# Shaping an antibody against a helix-turn-helix protein

The target is a helix-turn-helix protein from Coriobacteriia, or possibly one domain of it. The site spans helices and neighboring loops, mixing charged side chains with an aromatic patch.

Target sequence: MNHADLIVARIERARQDRGISVAELARRMGVDRKRLWYVLNGQRSMRVDEFVRLCAVLNMGLGCFLTKEMATELAEARKRTVEEYGTGEPLAPLWFQ

The binder is an antibody Fv, numbered sequentially along each chain.

Starting design: VH: QVQLQESGPGLVKPSETLSLTCTVSGFSIRNGQWHWVRQAPGKGLEWLGVIMVVGLTFYNTPFTSRLTISVDTSKNQFSLKLSSVTAADTAVYYCARLDEDDTFHWGQGTLVTVSS VL: EIVLTQSPDFQSVTPKEKVTITCRASQSVGNDLHWYQQKPDQSPKLLIKHGSELASGIPSRFSGSGSGTDFTLTINSLEAEDAATYYCQQIFRIPYTFGQGTKLEIK

A model of the two together, with the target as the first chain:
């Protein structure tokens, strides 16, 4: 499963778990119902703005979309960034709340 | 035209695994949601589960420990395995595709009898 | 799980009469409810989608109404070929569920 497919799968599972219909989710996002249906079924690519809206409506953080392998690799990459540029703390989210 | 055809053994012994395959023609199995539904003789319809994009599965609660739905994209097929069957699992088994209007397009159905 | 309860379970009806079948959901399903017709040894056949939309190729004597928890399938001027079992199905949330069925007989 590639990462784009993982993102779609985790959003669809969250939608199902919360009991929100595709129609209601589309209304909350302000997007067309049929477009959202195609995106959630993997037949159309999700746009970055749609991803942000979906995460906001479903209350999902970026960590929801990582495998254990990716989480490890990104933590190592973050350590290198901290070591090279002199910060010991990750940037706090400004908009995600 | 999308066509769905169930295939597999019509007779399965108690405690064994029921195994069915749905062959999809006229449509790529990568595009859609692929469901199994069953109907015991003289009874109503019972939704079993779905396999969605990239192997995401959901199973009806009574079946979570016994049911596996999988896809073989090279053969354009998806399948059902139901373990530890009893006579209560005797039914006509349907495969179906859920379309963009959230309606099912059904296969022809295949009867599976669980008997000694 | 959303339970769908149909009424009646069985009905014997004279041709050309109006038939009404109801489906009550245990919680709101919005418009995410379909009606199917099933004849012996056949797959279910879609009649009404989303509570009220007539499916392609279905005679206009079939109609659906309702939303939320209460849905009605109506057959105006019943024909002999309409003898079958009728099911409602919700597709609002997994697990998808069906009503127990309503069997219609002619005569």
């Amino acid at each position: 499963m590639n990462h784009a497919d993982l993102i779609v799968a985790r959003i669809e599972r969250a939608r199902q778990d919360r009991g929100i219909s595709v129609a209601e989710l589309a209304r909350r996002m302000g997007v067309d119902r049929k477009r959202l249906w195609y995106v959630l079924n993997g037949q159309r690519s999700m746009r970055v703005d749609e991803f942000v809206r979906l995460c906001a409506v479903l209350n999902m953080g970026l960590g929801c979309f990582l495998t254990k392998e990716m989480a490890t690799e990104l933590a190592e990459a973050r350590k290198r960034t901290v070591e090279e540029y002199g910060t010991g703390e990750p940037l706090a989210p400004l908009w995600f709340q | 035209q999308v066509q769905l055809q169930e295939s597999g053994p019509g007779l399965v012994k108690p405690s064994e695994t029921l195994s069915l395959t749905c062959t999809v023609s006229g449509f790529s199995i990568r595009n859609g949601q692929w469901h199994w539904v069953r109907q015991a003789p003289g009874k109503g319809l019972e939704w079993l589960g779905v396999i969605m994009v990239v192997g995401l599965t959901f199973y009806n609660t009574p079946f979570t420990s016994r049911l596996t739905i999988s896809v073989d994209t090279s053969k354009n097929q998806f399948s059902l395995k139901l373990s530890s069957v009893t006579a209560a699992d005797t039914a006509v088994y349907y495969c179906a595709r859920l379309d963009e209007d959230d309606t099912f397009h059904w296969g022809q159905g295949t009867l599976v009898t669980v008997s000694s | 799980e959303i339970v769908l309860t149909q009424s009646p379970d069985f009905q014997s009806v004279t041709p050309k009469e109006k038939v009404t079948i109801t489906c009550r959901a245990s919680q709101s399903v919005g418009n995410d409810l379909h009606w199917y017709q099933q004849k012996p040894d056949q797959s279910p056949k879609l009649l009404i989608k989303h509570g009220s939309e007539l499916a392609s190729g279905i005679p206009s004597r079939f109609s659906g109404s309702g939303s939320g928890t209460d849905f009605t399938l109506t057959i105006n001027s019943l024909e002999a070929e309409d003898a079958a079992t009728y099911y409602c199905q919700q597709i609002f949330r997994i697990p998808y569920t069906f009503g127990q069925g309503t069997k219609l007989e002619i005569k």

Every structure and outcome here is a computer prediction, untested by experiment.

## 1. Heavy-chain Glu100 and Asp101

For heavy-chain glutamate 100 to proline with aspartate 101 to glutamate, the model predicts impaired binding. In the starting design, heavy-chain Glu100 rests against target Trp37 and Tyr38, while its CDR-H3 neighbor Asp101 forms salt bridges with target Arg33 and Lys34. The mutant cannot be placed reliably. Proline may constrain the loop, or the longer acid may misplace its charge.

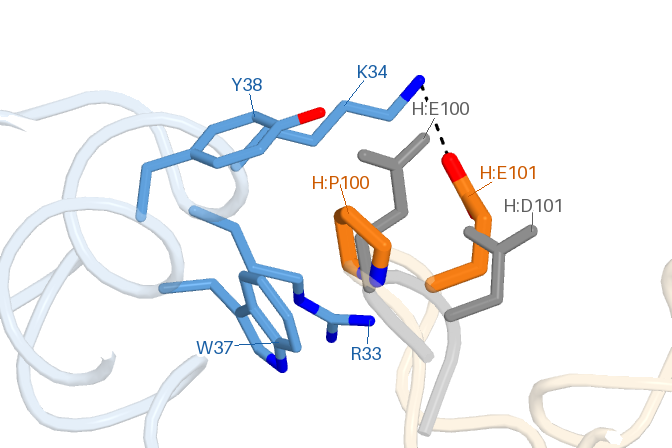
Heavy-chain glutamate 100 to proline and aspartate 101 to glutamate, old side chains gray and new orange, with target Arg33, Lys34, Trp37 and Tyr38 in blue. Each close-up shows one of several predicted models, with close polar atoms joined by dashes; a bond that most other predictions lack is treated as absent in the text.

## 2. Heavy-chain Leu56 and light-chain Arg93

In silico, heavy-chain leucine 56 to asparagine with light-chain arginine 93 to isoleucine should lower affinity. The leucine, in CDR-H2, lies against target Ala9 and Glu12, and the arginine, in CDR-L3, against target Gly19. No dependable arrangement emerges for the mutant, so lost nonpolar contact from the leucine is only a possible cause. The starting design stays.

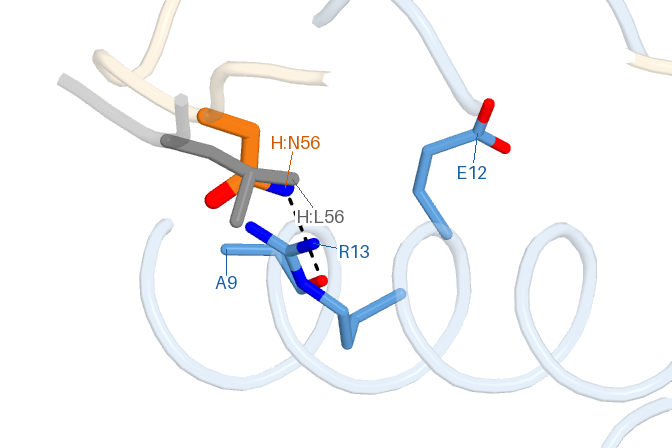
Heavy-chain leucine 56 to asparagine, with target Ala9, Glu12 and Arg13.

## 3. Heavy-chain Leu98 and Glu100

Against the best design so far, heavy-chain leucine 98 to methionine with glutamate 100 to valine is predicted to bind better. Leucine and methionine both merely graze target Trp37. Valine keeps the glutamate's contacts with target Trp37 and Tyr38, adds Lys34, and hydrogen-bonds through its backbone to Arg33. A compact nonpolar group plausibly suits this aromatic patch, though neither replacement is tested alone. Both carry forward.

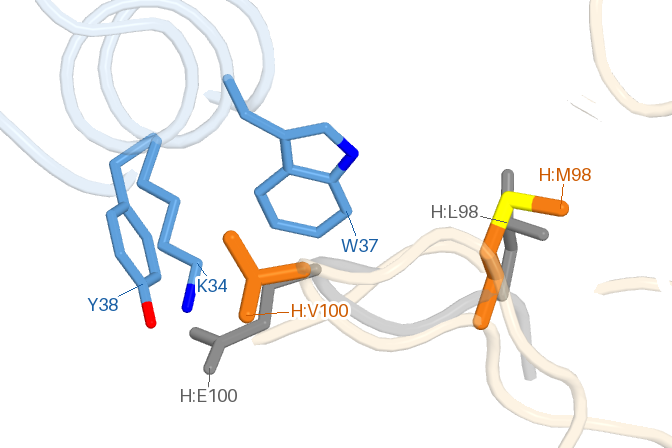
Heavy-chain leucine 98 to methionine and glutamate 100 to valine, with target Lys34, Trp37 and Tyr38.

## 4. Heavy-chain Phe58 and light-chain Phe92

In this model, heavy-chain phenylalanine 58 to serine with light-chain phenylalanine 92 to histidine appears to improve binding. The heavy-chain ring leans on target Arg13 and Gln16, whereas serine hydrogen-bonds to Gln16, perhaps a better match for this polar surface. The light-chain position makes only glancing contact before and after. Although heavy-chain Leu56 loses touch with target Ala9, both replacements are kept.

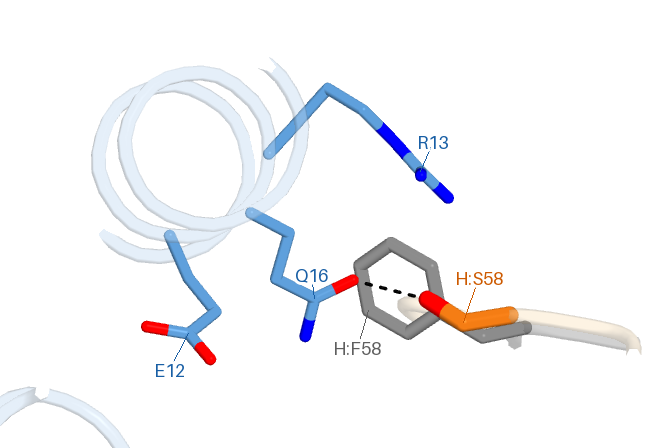
Heavy-chain phenylalanine 58 to serine, with target Glu12, Arg13 and Gln16.

## 5. Heavy-chain Asn31 and light-chain Arg93

With heavy-chain asparagine 31 to serine and light-chain arginine 93 to tyrosine, the predicted grip loosens sharply. The asparagine, in CDR-H1, sits against target Gln43, and the arginine against target Gly19. The mutant's position is too uncertain to show what becomes of either contact, and it is dropped.

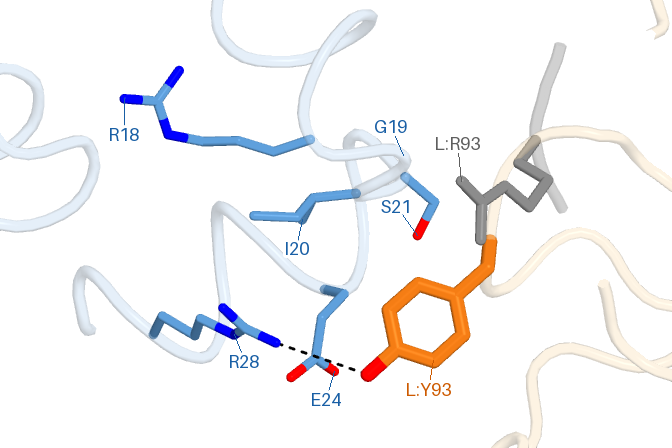
Light-chain arginine 93 to tyrosine, with target Arg18, Gly19, Ile20 and Ser21.

## 6. Heavy-chain Thr57 and light-chain His92

The model's output for heavy-chain threonine 57 to glutamate with light-chain histidine 92 to serine is weaker predicted binding. Glutamate preserves the threonine's backbone hydrogen bond to target Arg13, and serine gains a backbone-to-backbone bond with target Ser21. Further hydrogen bonds appear, but heavy-chain Gln33, Met52 and Val54 lose their packing against target Asn41, Glu12 and Val8, respectively. Those losses may outweigh the gains. Neither replacement stays.

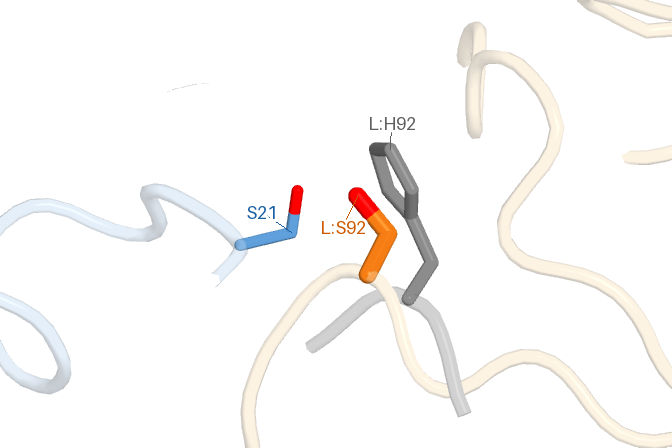
Light-chain histidine 92 to serine, with target Ser21.

## 7. Heavy-chain Asn31 and Val100

By computation, heavy-chain asparagine 31 to glutamate with valine 100 to glutamate should leave affinity about the same. Heavy-chain Glu31 still meets target Gln43, which gains a hydrogen bond with the backbone of heavy-chain Gly32. Heavy-chain Glu100 retains the valine's contacts and hydrogen-bonds to target Tyr38, suggesting that this position need not be nonpolar. The best design so far stands.

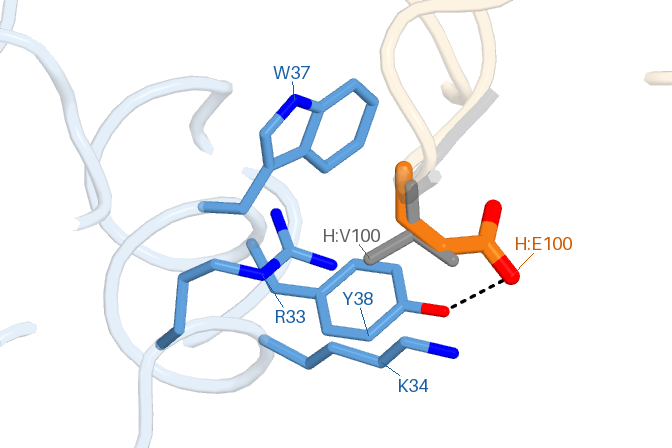
Heavy-chain valine 100 to glutamate, with target Arg33, Lys34, Trp37 and Tyr38.

## 8. Heavy-chain Gln33 and Thr57

Compared with the best design so far, heavy-chain glutamine 33 to threonine with threonine 57 to glutamine is judged far worse in predicted binding. Heavy-chain Gln33 nestles against target Trp37 and Asn41, hydrogen-bonding to the latter, while heavy-chain Thr57 holds target Arg13 through its backbone. Threonine may be too short to stand in for glutamine, but the discarded mutant offers no trustworthy geometry to check.

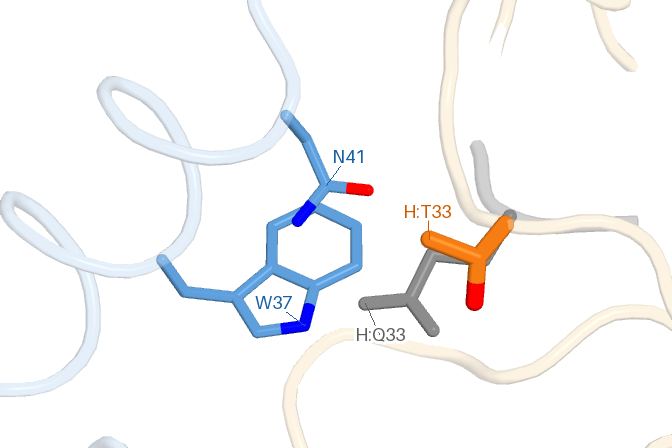
Heavy-chain glutamine 33 to threonine, with target Trp37 and Asn41.

## 9. Heavy-chain Asp101 and light-chain Arg93

As modelled, heavy-chain aspartate 101 to arginine with light-chain arginine 93 to histidine leaves the antibody worse at binding. The aspartate's salt bridge to target Arg33 gives way to a faint contact between like charges, a likely cost. Heavy-chain Asp102 takes over the bridge, and the histidine adds a hydrogen bond to the backbone of target Gly19, but the pair is not kept.

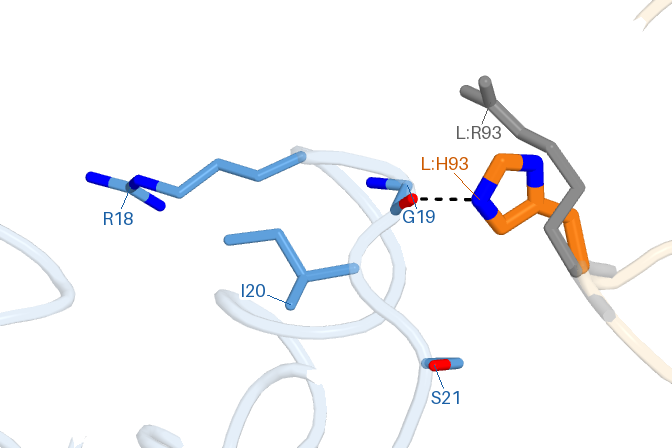
Light-chain arginine 93 to histidine, with target Arg18, Gly19, Ile20 and Ser21.

## 10. Heavy-chain Gly32 and Val100

With heavy-chain glycine 32 to alanine and valine 100 to proline, the computed grip loosens. Alanine, like glycine, only brushes the target. Proline keeps the backbone bond to target Arg33 and the aromatic contacts, but loses target Lys34. That loss, or reduced flexibility in either loop, could be responsible. Both replacements are set aside.

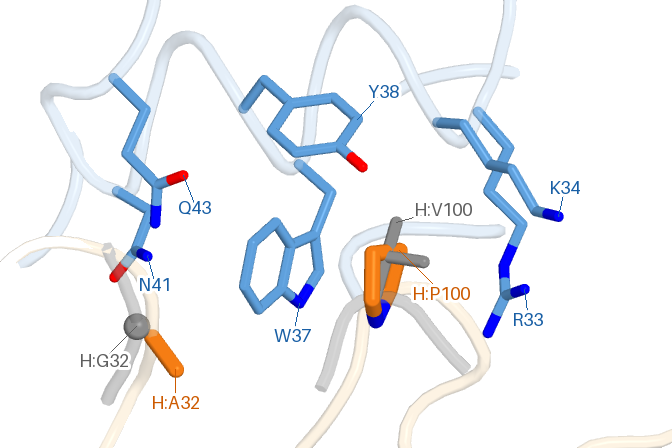
Heavy-chain glycine 32 to alanine and valine 100 to proline, with target Arg33, Lys34, Trp37, Tyr38, Asn41 and Gln43.

## 11. Heavy-chain Arg30 and Val100

For heavy-chain arginine 30 to lysine with valine 100 to glycine, the model predicts severely impaired binding. The arginine has no consistent partner on the target, so suspicion falls on glycine, which removes the side chain facing target Lys34, Trp37 and Tyr38. The mutant finds no convincing placement and is dropped.

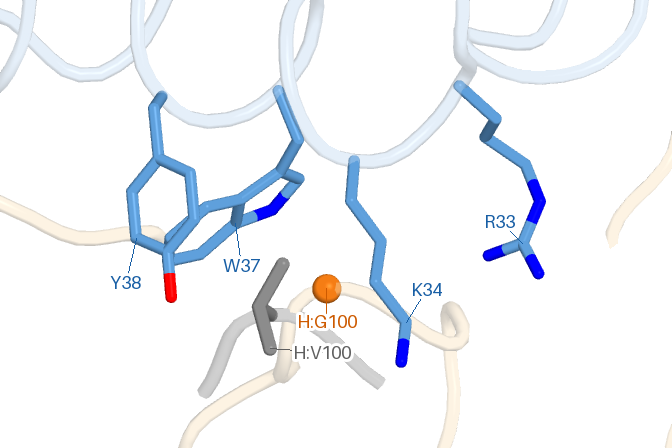
Heavy-chain valine 100 to glycine, with target Arg33, Lys34, Trp37 and Tyr38.

## 12. Heavy-chain Asn31 and light-chain Ile94

In silico, heavy-chain asparagine 31 to leucine with light-chain isoleucine 94 to threonine should greatly lower affinity. The original residues touch target Gln43 and Gln16, respectively. Both replacements change polarity, but without a reliable complex, contacts cannot explain the result. Neither is retained.

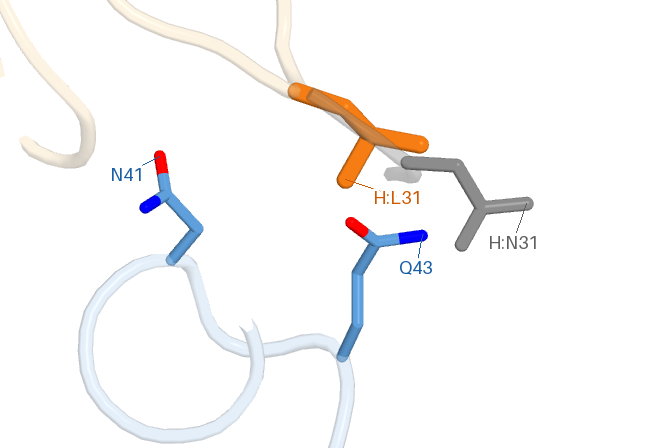
Heavy-chain asparagine 31 to leucine, with target Asn41 and Gln43.

## 13. Heavy-chain Met52 and Val54

Set against the best design so far, heavy-chain methionine 52 to histidine with valine 54 to phenylalanine is predicted to bind far worse. Histidine hydrogen-bonds to the methionine's partners, target Glu12 and Asn41. Phenylalanine adds target Met1 to the valine's contacts with Asp5, Val8 and Ala9. However, heavy-chain Gln33 loses its hold on target Asn41, so the rings may disturb the neighboring fit. The mutant is discarded.

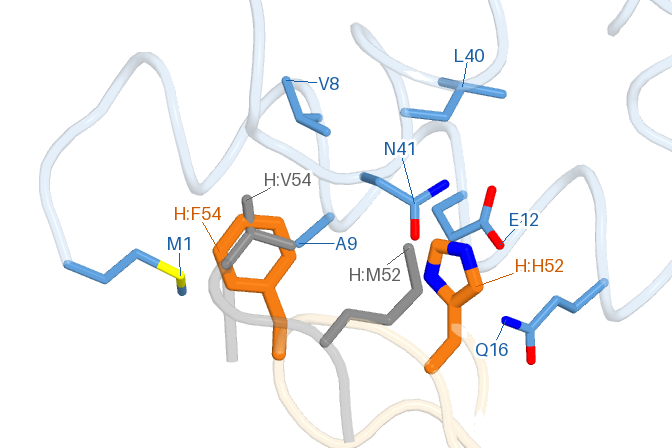
Heavy-chain methionine 52 to histidine and valine 54 to phenylalanine, with target Met1, Val8, Ala9, Glu12 and Asn41.

## 14. Heavy-chain Ser58 and light-chain Ile94

In this model, heavy-chain serine 58 to phenylalanine with light-chain isoleucine 94 to valine appears to weaken binding. The restored ring trades serine's hydrogen bond to target Gln16 for packing against Arg13 and Gln16. Valine keeps the isoleucine's contact with target Gln16 and adds a backbone bond. As in mutant 4, the serine-bearing design fares better, though again with a second difference. Serine and isoleucine stay.

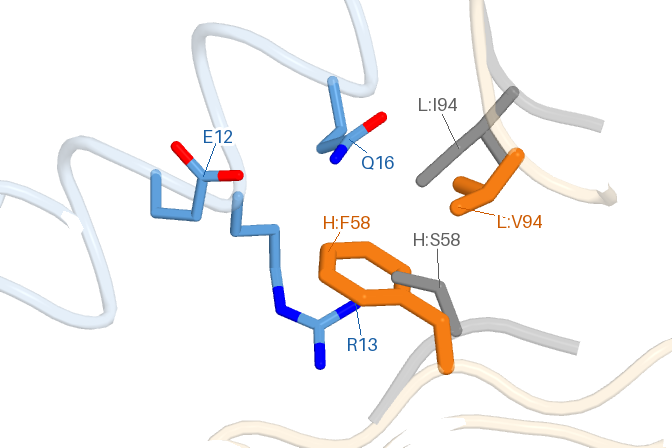
Heavy-chain serine 58 to phenylalanine and light-chain isoleucine 94 to valine, with target Glu12, Arg13 and Gln16.

## 15. Heavy-chain Asn31 and light-chain Arg93

With heavy-chain asparagine 31 to glutamate and light-chain arginine 93 to isoleucine, the predicted grip tightens. Glutamate touches target Gln43 more lightly than asparagine, but heavy-chain Gly32 gains a backbone bond to it. Isoleucine, like arginine, rests on target Gly19. The same glutamate appears in the neutral mutant 7 and the same isoleucine in the poorer mutant 2, so context seems to matter, and contacts alone do not explain the gain. Both replacements are kept.

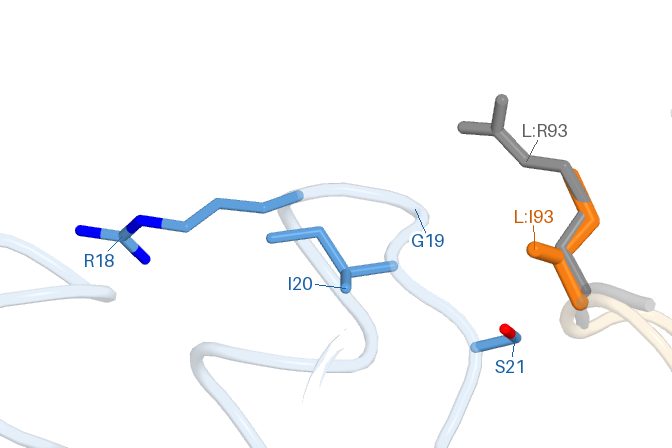
Light-chain arginine 93 to isoleucine, with target Arg18, Gly19, Ile20 and Ser21.

## What this target wants

Mutant 15 is the overall best, carrying heavy-chain Glu31, Ser58, Met98 and Val100 with light-chain His92 and Ile93. It is predicted to bind far better than the start, with moderate confidence in its interface.

Final design: VH: QVQLQESGPGLVKPSETLSLTCTVSGFSIREGQWHWVRQAPGKGLEWLGVIMVVGLTSYNTPFTSRLTISVDTSKNQFSLKLSSVTAADTAVYYCARMDVDDTFHWGQGTLVTVSS VL: EIVLTQSPDFQSVTPKEKVTITCRASQSVGNDLHWYQQKPDQSPKLLIKHGSELASGIPSRFSGSGSGTDFTLTINSLEAEDAATYYCQQIHIIPYTFGQGTKLEIK

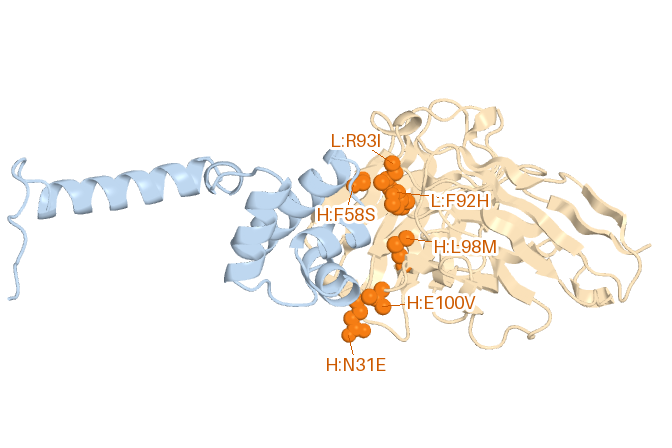
The final complex, target pale blue and binder pale orange, with side chains that differ from the start as orange spheres.

Because replacements come in pairs, preferences at single positions are inferences. In CDR-H3, the predictions favor valine or glutamate at heavy-chain 100, covering target Lys34, Trp37 and Tyr38, and aspartate at heavy-chain 101, facing target Arg33 and Lys34. In CDR-H1, they favor tiny heavy-chain Gly32, whose backbone bonds to target Asn41 and Gln43, and long, polar heavy-chain Gln33 against target Trp37.

Along the target's first helix, they favor nonpolar, nonaromatic residues at heavy-chain 52, 54 and 56 and light-chain 94, a backbone bond from heavy-chain 57, and a small polar residue at heavy-chain 58 for target Arg13 and Gln16. Light-chain His92 and Ile93 cover the adjoining target loop.

The predictions disfavor designs with glycine or proline at heavy-chain 100, a positive charge at heavy-chain 101, or rings at both heavy-chain 52 and 54. They also caution against gaining hydrogen bonds at the expense of existing packing.